# Nanobody mutations against a thioesterase domain

A phenylalanine on a β-strand marks this site, with lysines nearby and a short alanine- and glycine-rich loop just beyond it. The target is a thioesterase domain-containing protein from Pseudomonadota. Every structure and outcome here is computed, and none comes from a binding measurement.

Target sequence: MEFSVRIPFVELLGFELHKFESGEAEITFKPSDDHLNSFDVVHGGASMTLLDVVMAHAARSVEVDMGCVTIEMKTSFMRAAKGPLTAKGKLLHRTATMAFTEGSIFDAAGKLCAHATGTFKFVARLPVGAGSVQAFNRISTD

Starting nanobody: DVQLQESGGGLVQAGGSLRLSCAASGSTHPPDVRGWWRQAPGKEREFVARIFSSGNIALADSVKGRFTISIDSAENTLALQMNRLKPEDTAVYYCFAYYRQEYWGQGTQVTVSS

Backbone model:
């Protein structure tokens, strides 16, 4: 399935969306050499990006007409991440404007490599596309 | 506490088929990932197949095209269909699941005679 919005950094990394519904998201990532650290495993920054994107999509899955912005995340790296990775995001709780999430990265055999929690704020989407422009609408902060 | 129980192991002739099942008890949440691992005598436990709750599947190269992993939605049980079995497939097969921690079954013996 395709991402519902174009995210240039996600396209650069080659993330593929597989689930986006009911407070859940799943994304796969096949790292190239450019995504590795000096130990030839997936760089922590790439893993954090994967977790950020999968948690943000878990949040957006219950508000598909909104965007969201990352407020904070905390990541634990538990095992070396090598080869094809699968990330899962879950919405734990939401308010009218905030989403509280968790994310996990698994290796090809289904073993946990990294875990994060994250907090996101729902925001109005920016104007898009030829033929239409929507003004950015500010949503009240909580 | 989550408990995993394998069934369906046994003795089969080379070229034959077996279907393994794994039932879970003590859990109210579906696992993030479920799978099968196996251990032959004197060898390390090795990956066979896994399936994410989304339906995303991977199999070890040694079993691709012969084994199929699935979830029976009616019974919410994990299955491994093993076709064209070879003597090299002889092992104890373990059910695996992850939900906040790893869970392993006790194993079921599969023996493939030549």
């Amino acid at each position: 399935m395709e991402f519902s919005v174009r995210i240039p950094f996600v396209e650069l990394l080659g993330f593929e969306l597989h689930k986006f519904e009911s407070g859940e998201a799943e994304i796969t990532f096949k790292p190239s050499d450019d995504h590795l650290n000096s130990f030839d495993v997936v760089h922590g920054g790439a893993s954090m990006t994967l977790l950020d994107v999968v948690m943000a999509h878990a949040a957006r899955s219950v508000e598909v007409d909104m965007g969201c912005v990352t407020i904070e995340m905390k990541t634990s790296f538990m095992r070396a991440a090598k080869g094809p990775l699968t990330a899962k995001g879950k919405l734990l709780h939401r308010t009218a404007t905030m989403a509280f999430t968790e994310g996990s990265i698994f290796d090809a055999a289904g073993k946990l490599c990294a875990h994060a929690t994250g907090t996101f704020k729902f925001v109005a989407r920016l104007p898009v596309g030829a033929g239409s422009v929507q003004a950015f609408n500010r949503i009240s902060t909580d | 506490d989550v408990q995993l129980q394998e069934s369906g192991g046994g003795l089969v002739q080379a070229g034959g088929s077996l279907r393994l099942s794994c039932a879970a008890s003590g859990s109210t949440h579906p696992p993030d990932v479920r799978g099968w691992w196996r251990q032959a005598p004197g060898k390390e436990r090795e990956f066979v197949a896994r399936i994410f709750s989304s339906g995303n599947i991977a199999l070890a190269d040694s079993v691709k095209g012969r084994f199929t992993i699935s979830i029976d939605s009616a019974e919410n049980t994990l299955a491994l269909q093993m076709n064209r079995l070879k003597p090299e497939d002889t092992a104890v097969y373990y059910c695996f699941a992850y939900y906040r921690q790893e869970y392993w079954g006790q194993g079921t013996q599969v023996t493939v005679s030549s």

Numbering runs sequentially along each chain, not by an antibody scheme. Initially, binder Asp32, Val33, Phe52 and Tyr98 surround that phenylalanine, target Phe106, while binder Trp37, Phe47 and Arg50 meet the target loop spanning Ala108 to Leu112. Each round mutates the template, the best design so far.

## Round 1: A58V

Binder Ala58 in CDR2 only grazes target Ala108. With valine there, predicted binding is essentially unchanged, and the template stays. Val58 makes the same marginal contact, so its extra bulk apparently finds little use.

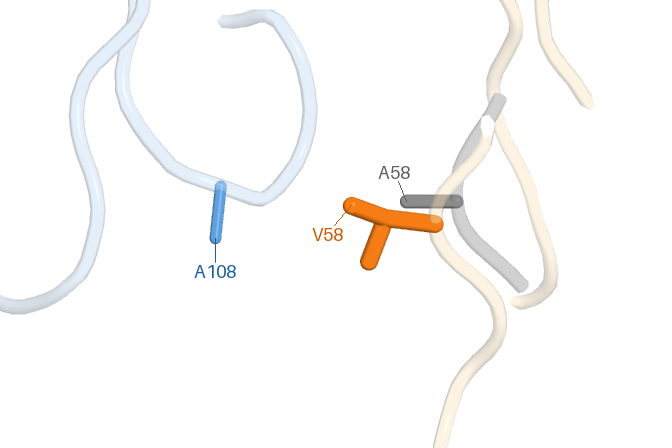
A58V beside target Ala108, with the old side chain gray, the new one orange and the target residue blue. Throughout, dashed lines are the polar contacts of just the one model drawn; the description keeps to bonds found in a majority of the models.

## Round 2: I57T and Y98N

Binder Ile57 in CDR2 has no lasting target contact, while Tyr98 in CDR3 rests against target Phe106 and Leu112. The pair ranks higher and becomes the template. Asn98 keeps the Phe106 contact, gives up Leu112 and hydrogen-bonds to the backbone of target Gly110. Thr57 remains unengaged. A small amide may suit the loop's backbone, though neither mutation is tested alone.

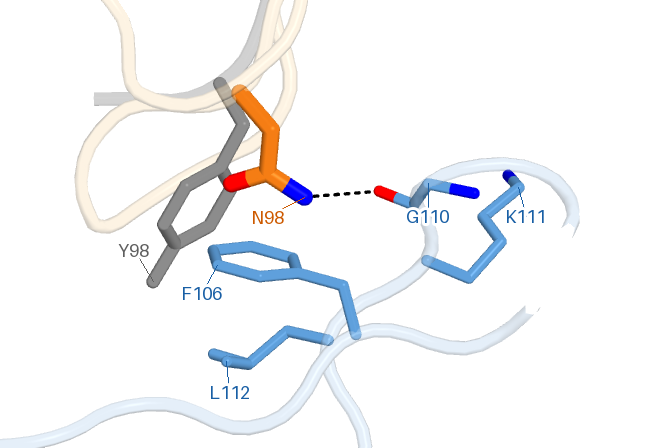
Y98N with target Phe106, Gly110, Lys111 and Leu112.

## Round 3: F52L

Binder Phe52 in CDR2 lies across target Glu26, Thr86, Lys88 and Phe106. Leucine brings a large predicted loss and is dropped. No reliable complex emerges, suggesting that a branched aliphatic side chain cannot replace the flat ring on these strands.

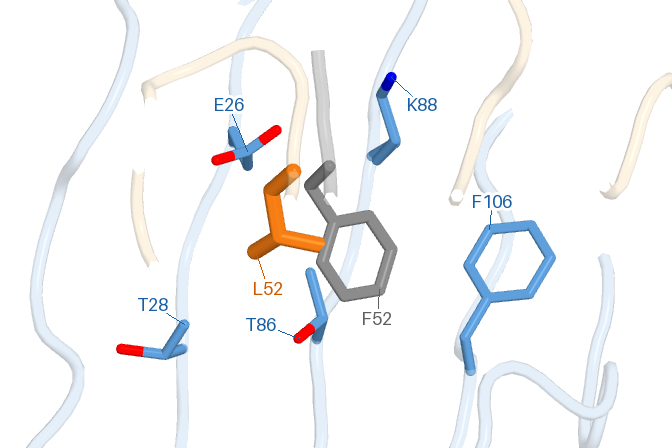
F52L with target Glu26, Thr86, Lys88 and Phe106.

## Round 4: D32N and Y99I

Binder Asp32 in CDR1 forms a salt bridge with target Lys90 and touches Lys88 and Phe106. Binder Tyr99 in CDR3 just brushes Lys90. The variant ranks far lower and is set aside, its placement uncertain. Losing a negative charge near the lysines is a plausible cause, but Y99I may contribute.

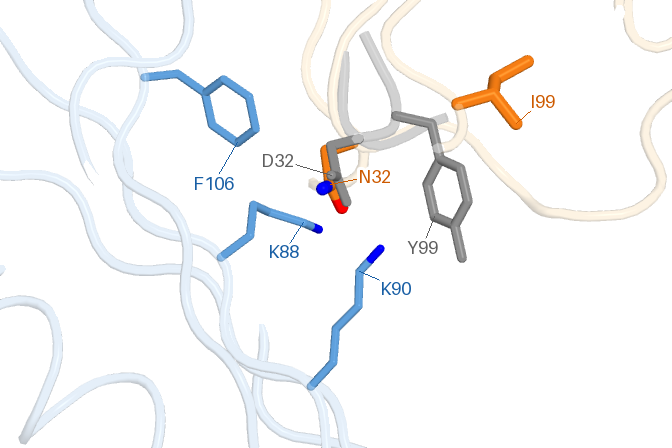
D32N and Y99I overlaid on the template's pose, with target Lys88, Lys90 and Phe106.

## Round 5: V33N and F52E

Binder Val33 in CDR1 sits against target Phe106 and Gly110, and binder Phe52 covers the neighbouring strands. Predicted binding is sharply reduced, so the template stands. Asn33 hydrogen-bonds to the Gly110 backbone and Glu52 pairs with target Lys88, but both lose Phe106. Glu52 also approaches the like charge of target Glu26. The new polar bonds probably cannot repay the lost packing and added repulsion.

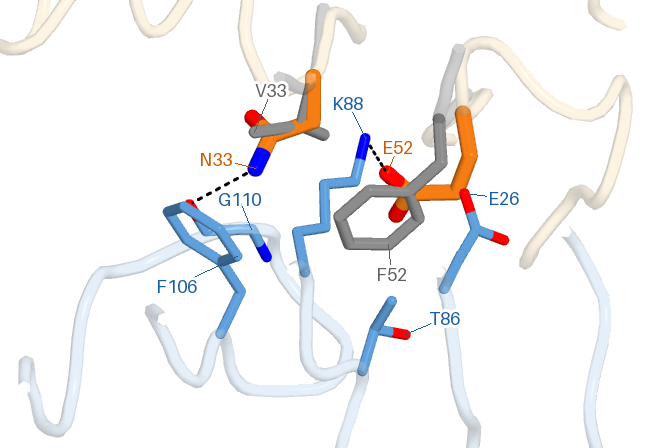
V33N and F52E with target Glu26, Lys88, Phe106 and Gly110.

## Round 6: F52L and F96L

Binder Phe52 contacts the strands around target Phe106, and binder Phe96 in CDR3 now leans on target Gly110. The double leucine variant is far inferior by the score and is discarded. It has no dependable pose. Since F52L alone does similar harm, this says little about Leu96.

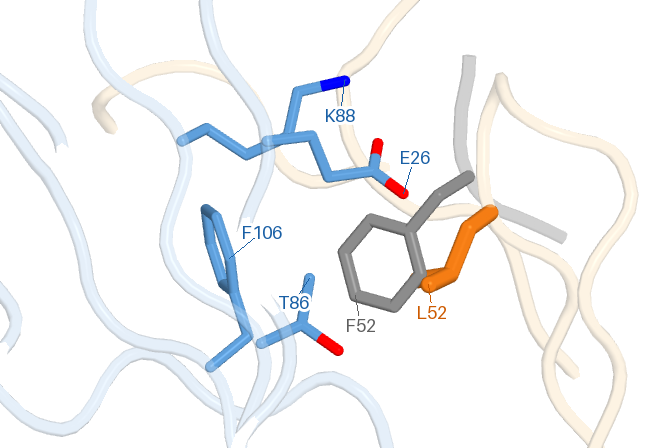
F52L with target Glu26, Thr86, Lys88 and Phe106.

## Round 7: F96Y

Binder Phe96, resting on target Gly110, acquires a hydroxyl. The result is a predicted gain, and Tyr96 enters the template. Its ring keeps the contact and it adds a hydrogen bond to the Gly110 backbone, the likely source of the gain. Glycine has no side chain to shield its backbone from such a partner.

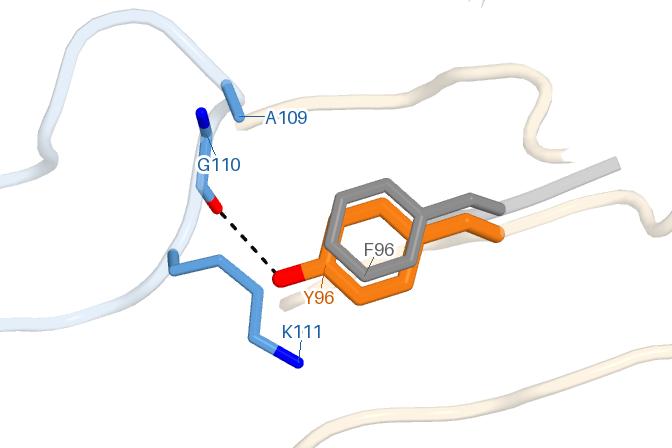
F96Y with target Ala109, Gly110 and Lys111.

## Round 8: D32R and E102V

Binder Asp32 pairs with target Lys90, and the binder's Glu102 in CDR3 forms salt bridges with target Arg79 and Lys111. This variant ranks far lower and is not kept. No convincing pose results. Removing both acids and adding arginine probably conflicts with this positive surface, though the separate effects are unknown.

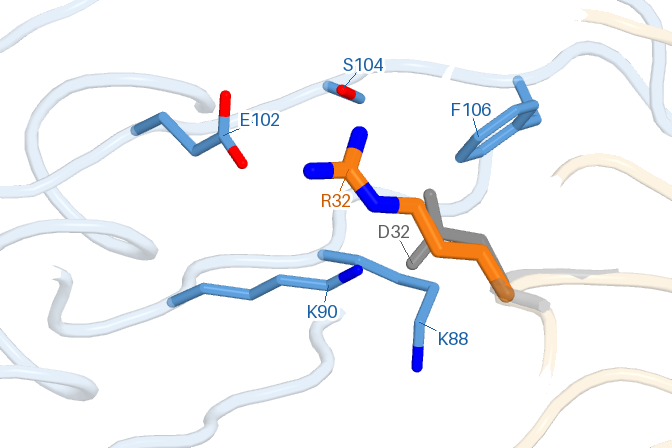
D32R overlaid on the template's pose, with target Lys88, Lys90 and Phe106.

## Round 9: F52L and A58L

Binder Phe52 touches target Thr86, Lys88 and Phe106, while binder Ala58 skims target Ala108. A large predicted loss leaves the template in place. The binder cannot be placed reliably, so extra bulk at position 58 does not appear to compensate for the missing ring.

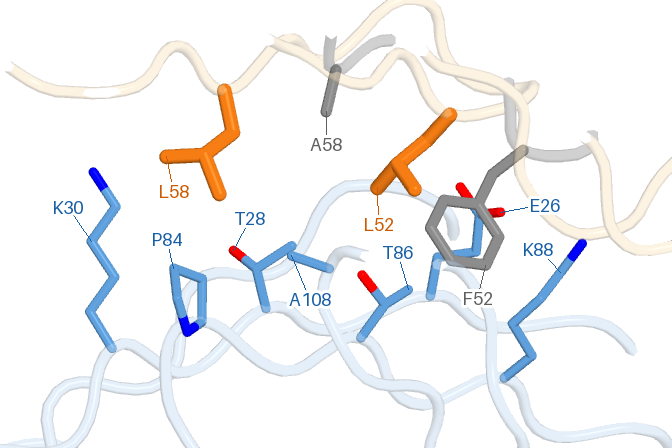
F52L and A58L with target Glu26, Thr86, Lys88 and Ala108.

## Round 10: D32N

Binder Asp32, the salt-bridge partner of target Lys90, becomes its neutral amide. Predicted binding is greatly reduced, and the mutation is dropped. The model settles on no trustworthy complex. Asparagine has nearly the same shape, which points to charge as the requirement and could explain round 4 without Y99I.

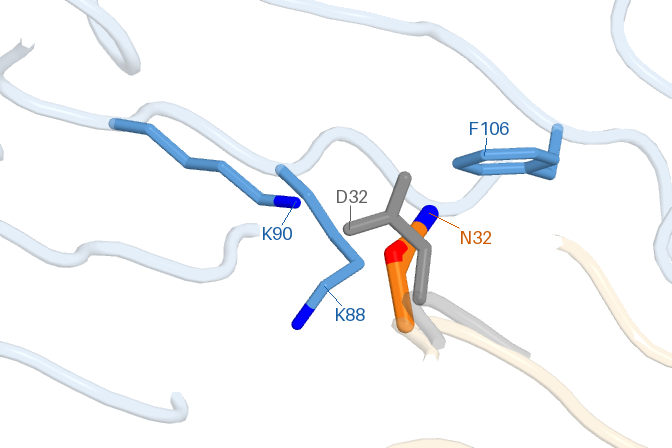
D32N overlaid on the template's pose, with target Lys88, Lys90 and Phe106.

## Round 11: G55D and A58G

In the binder's CDR2, Gly55 makes no consistent contact and Ala58 scarcely reaches target Ala108. The pair is superior by the score, and both are carried forward.

Binder Ser53 switches its hydrogen bond from target Lys88 to Glu26, binder Ser54 releases Glu26, and binder Asn56 gains a bond to target Thr86. Gly58 has no steady partner, and Asp55 sits near the like-charged Glu26, so their own contacts do not explain the gain. The mutations may instead let CDR2 settle differently.

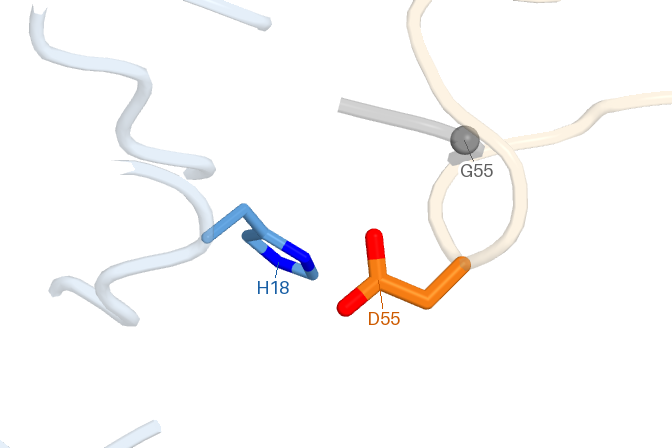
G55D with target His18, the previous binder overlaid on the new pose.

## Round 12: V33H

Binder Val33 fits against target Phe106 and Gly110. Histidine ranks lower, so valine stays. His33 keeps both contacts and hydrogen-bonds to the Gly110 backbone, while binder Tyr96 shifts its bond to target Ala109. Binder Asp32 loses its packing with Phe106, as does binder Trp37 with Ala109. The larger ring seems to displace its neighbours.

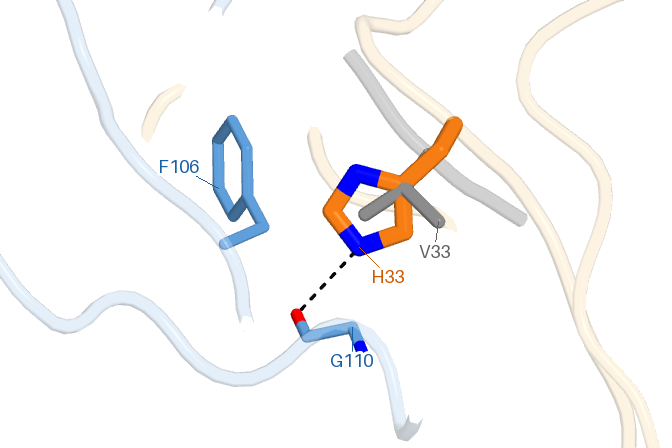
V33H with target Phe106 and Gly110.

## Round 13: V33Y

Tyrosine replaces binder Val33 beside target Phe106 and Gly110. The predicted loss is large, and the template holds. No credible pose is found, plausibly because this space is too tight for a phenol ring.

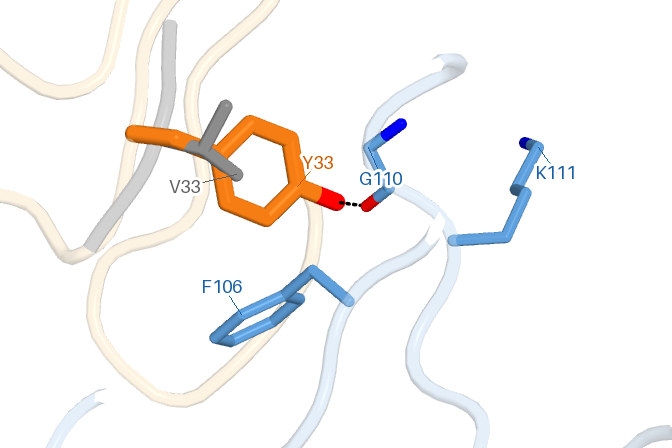
V33Y with target Phe106, Gly110 and Lys111.

## Round 14: S53L and Y96M

Binder Ser53 hydrogen-bonds to target Glu26, and binder Tyr96 to the backbone of target Gly110. The variant is inferior by the score and is set aside. Leu53 hardly reaches Glu26, Met96 only brushes target Ala109 and Gly110, and binder Asn98 leaves target Phe106. Both hydrogen bonds disappear, and either loss could contribute.

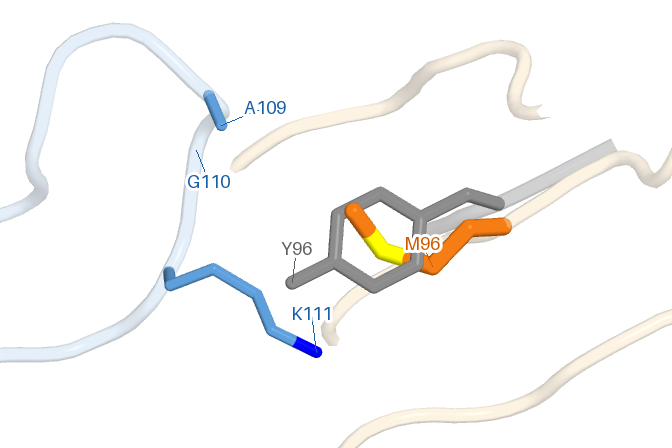
Y96M with target Ala109, Gly110 and Lys111.

## Round 15: R100Y

Binder Arg100 in CDR3 forms a salt bridge with the target's Glu102. Tyrosine ranks about level, and the template keeps arginine. Tyr100 lies against the same glutamate and hydrogen-bonds to it, apparently an even trade.

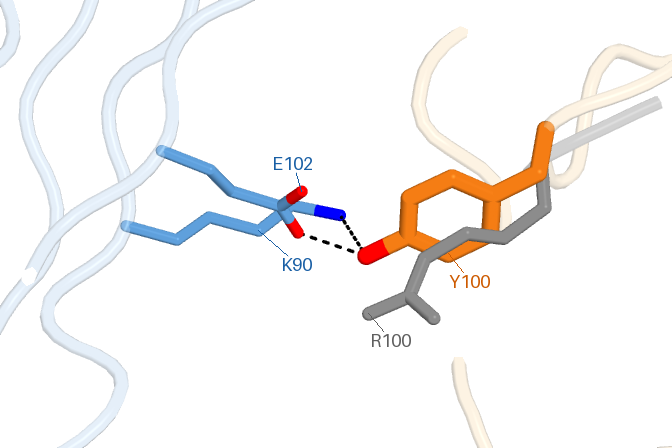
R100Y with target Lys90 and Glu102.

## Round 16: F52W and N56R

Binder Phe52 rests on target Thr86 and Phe106, while binder Asn56 hydrogen-bonds to target Glu26 and Thr86. Predicted binding is strongly reduced, and neither mutation is retained. The pose is unresolved. Larger side chains may crowd CDR2 and disrupt its hydrogen bonds, but tryptophan's own effect is not isolated.

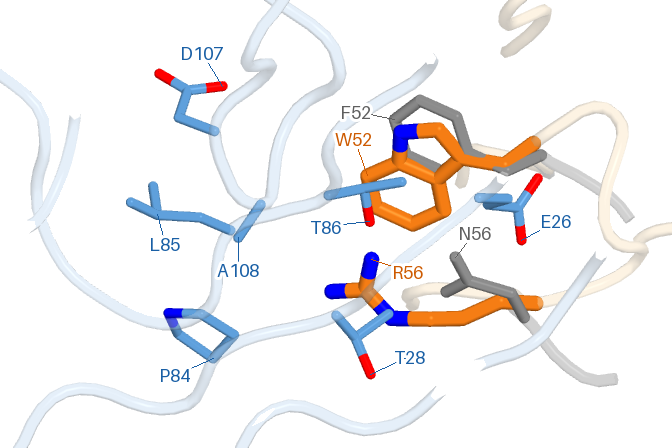
F52W and N56R overlaid on the template's pose, with target Glu26, Thr86 and Ala108.

## Round 17: D55K and N98L

Binder Asp55 lies near target Glu26. Binder Asn98 touches target Phe106, though its earlier backbone bond is absent in this template. The pair ranks far lower and is discarded.

Leu98 still meets Phe106, but binder Val33 no longer does. Lys55 finds no stable partner, binder Ser53 and Ser54 revert to their earlier bonds, and binder Asn56 releases target Thr86. Undoing the CDR2 arrangement of round 11 may be costly, as may the altered packing on Phe106.

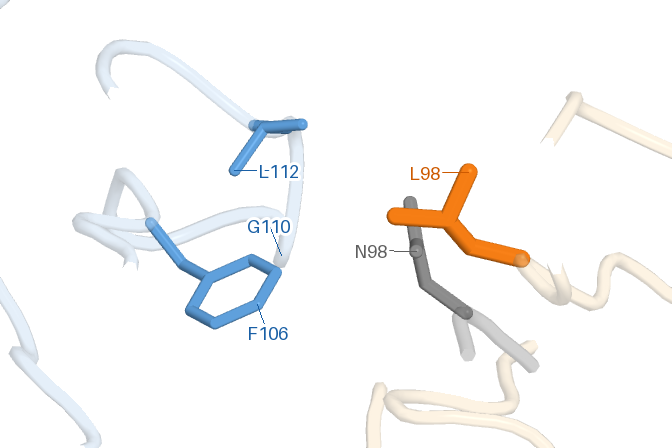
N98L with target Phe106, Gly110 and Leu112.

## Round 18: R50K

Binder Arg50 in CDR2 hydrogen-bonds to the backbone of target Ala108 and lies against Ala109. Lysine is far inferior by the score, so arginine stays. Lys50 holds no lasting contact and the pose shifts, with binder Tyr96 and Glu102 losing their packing on target Gly110 and Lys111, respectively. Charge is conserved, so arginine's reach and hydrogen-bonding geometry probably matter.

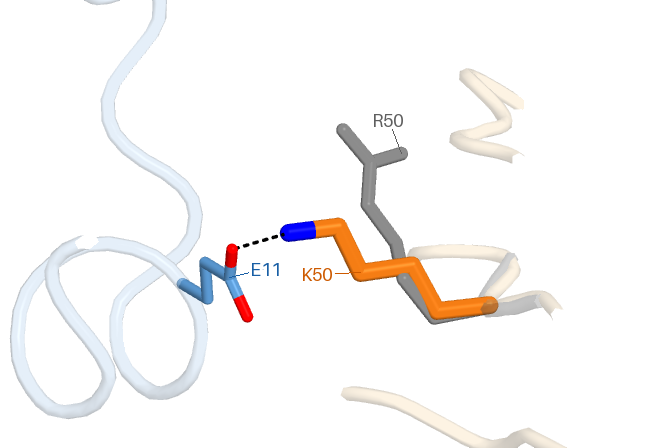
R50K with target Glu11, the previous binder overlaid on the new pose.

## The resulting design

The best design is the template from round 11, carrying G55D, I57T, A58G, F96Y and Y98N. It ranks far higher than the start, and its interface is predicted with confidence.

Final sequence: DVQLQESGGGLVQAGGSLRLSCAASGSTHPPDVRGWWRQAPGKEREFVARIFSSDNTGLADSVKGRFTISIDSAENTLALQMNRLKPEDTAVYYCYANYRQEYWGQGTQVTVSS

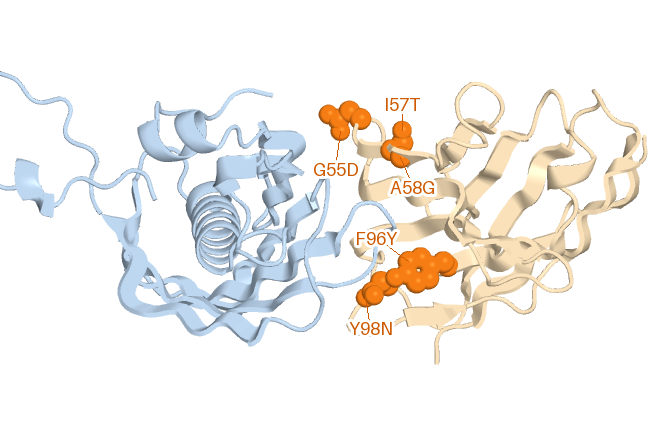
The final complex, with the target pale blue, the binder pale orange and side chains that differ from the start as orange spheres.

## What this target wants from a binder

Around target Phe106, the predictions favor a compact hydrophobic valine at binder position 33 and a phenylalanine at 52, with an acid at 32 to meet target Lys90.

Along the target loop, they favor side chains that both pack and hydrogen-bond to backbone: binder Arg50 at Ala108 and Ala109, and binder Tyr96 at Gly110. Framework Trp37 and Phe47 also cover this loop but are untested. In the binder, Asn98 with Thr57, and Asp55 with Gly58, are supported only as pairs, the latter alongside polar Ser53 and Asn56 facing target Glu26 and Thr86. Binder position 100 accepts arginine or tyrosine.

The predictions disfavor neutralizing binder Asp32, enlarging Val33, replacing Phe52 with leucine and exchanging Arg50 for lysine. An added hydrogen bond appears to help most when the surrounding packing survives.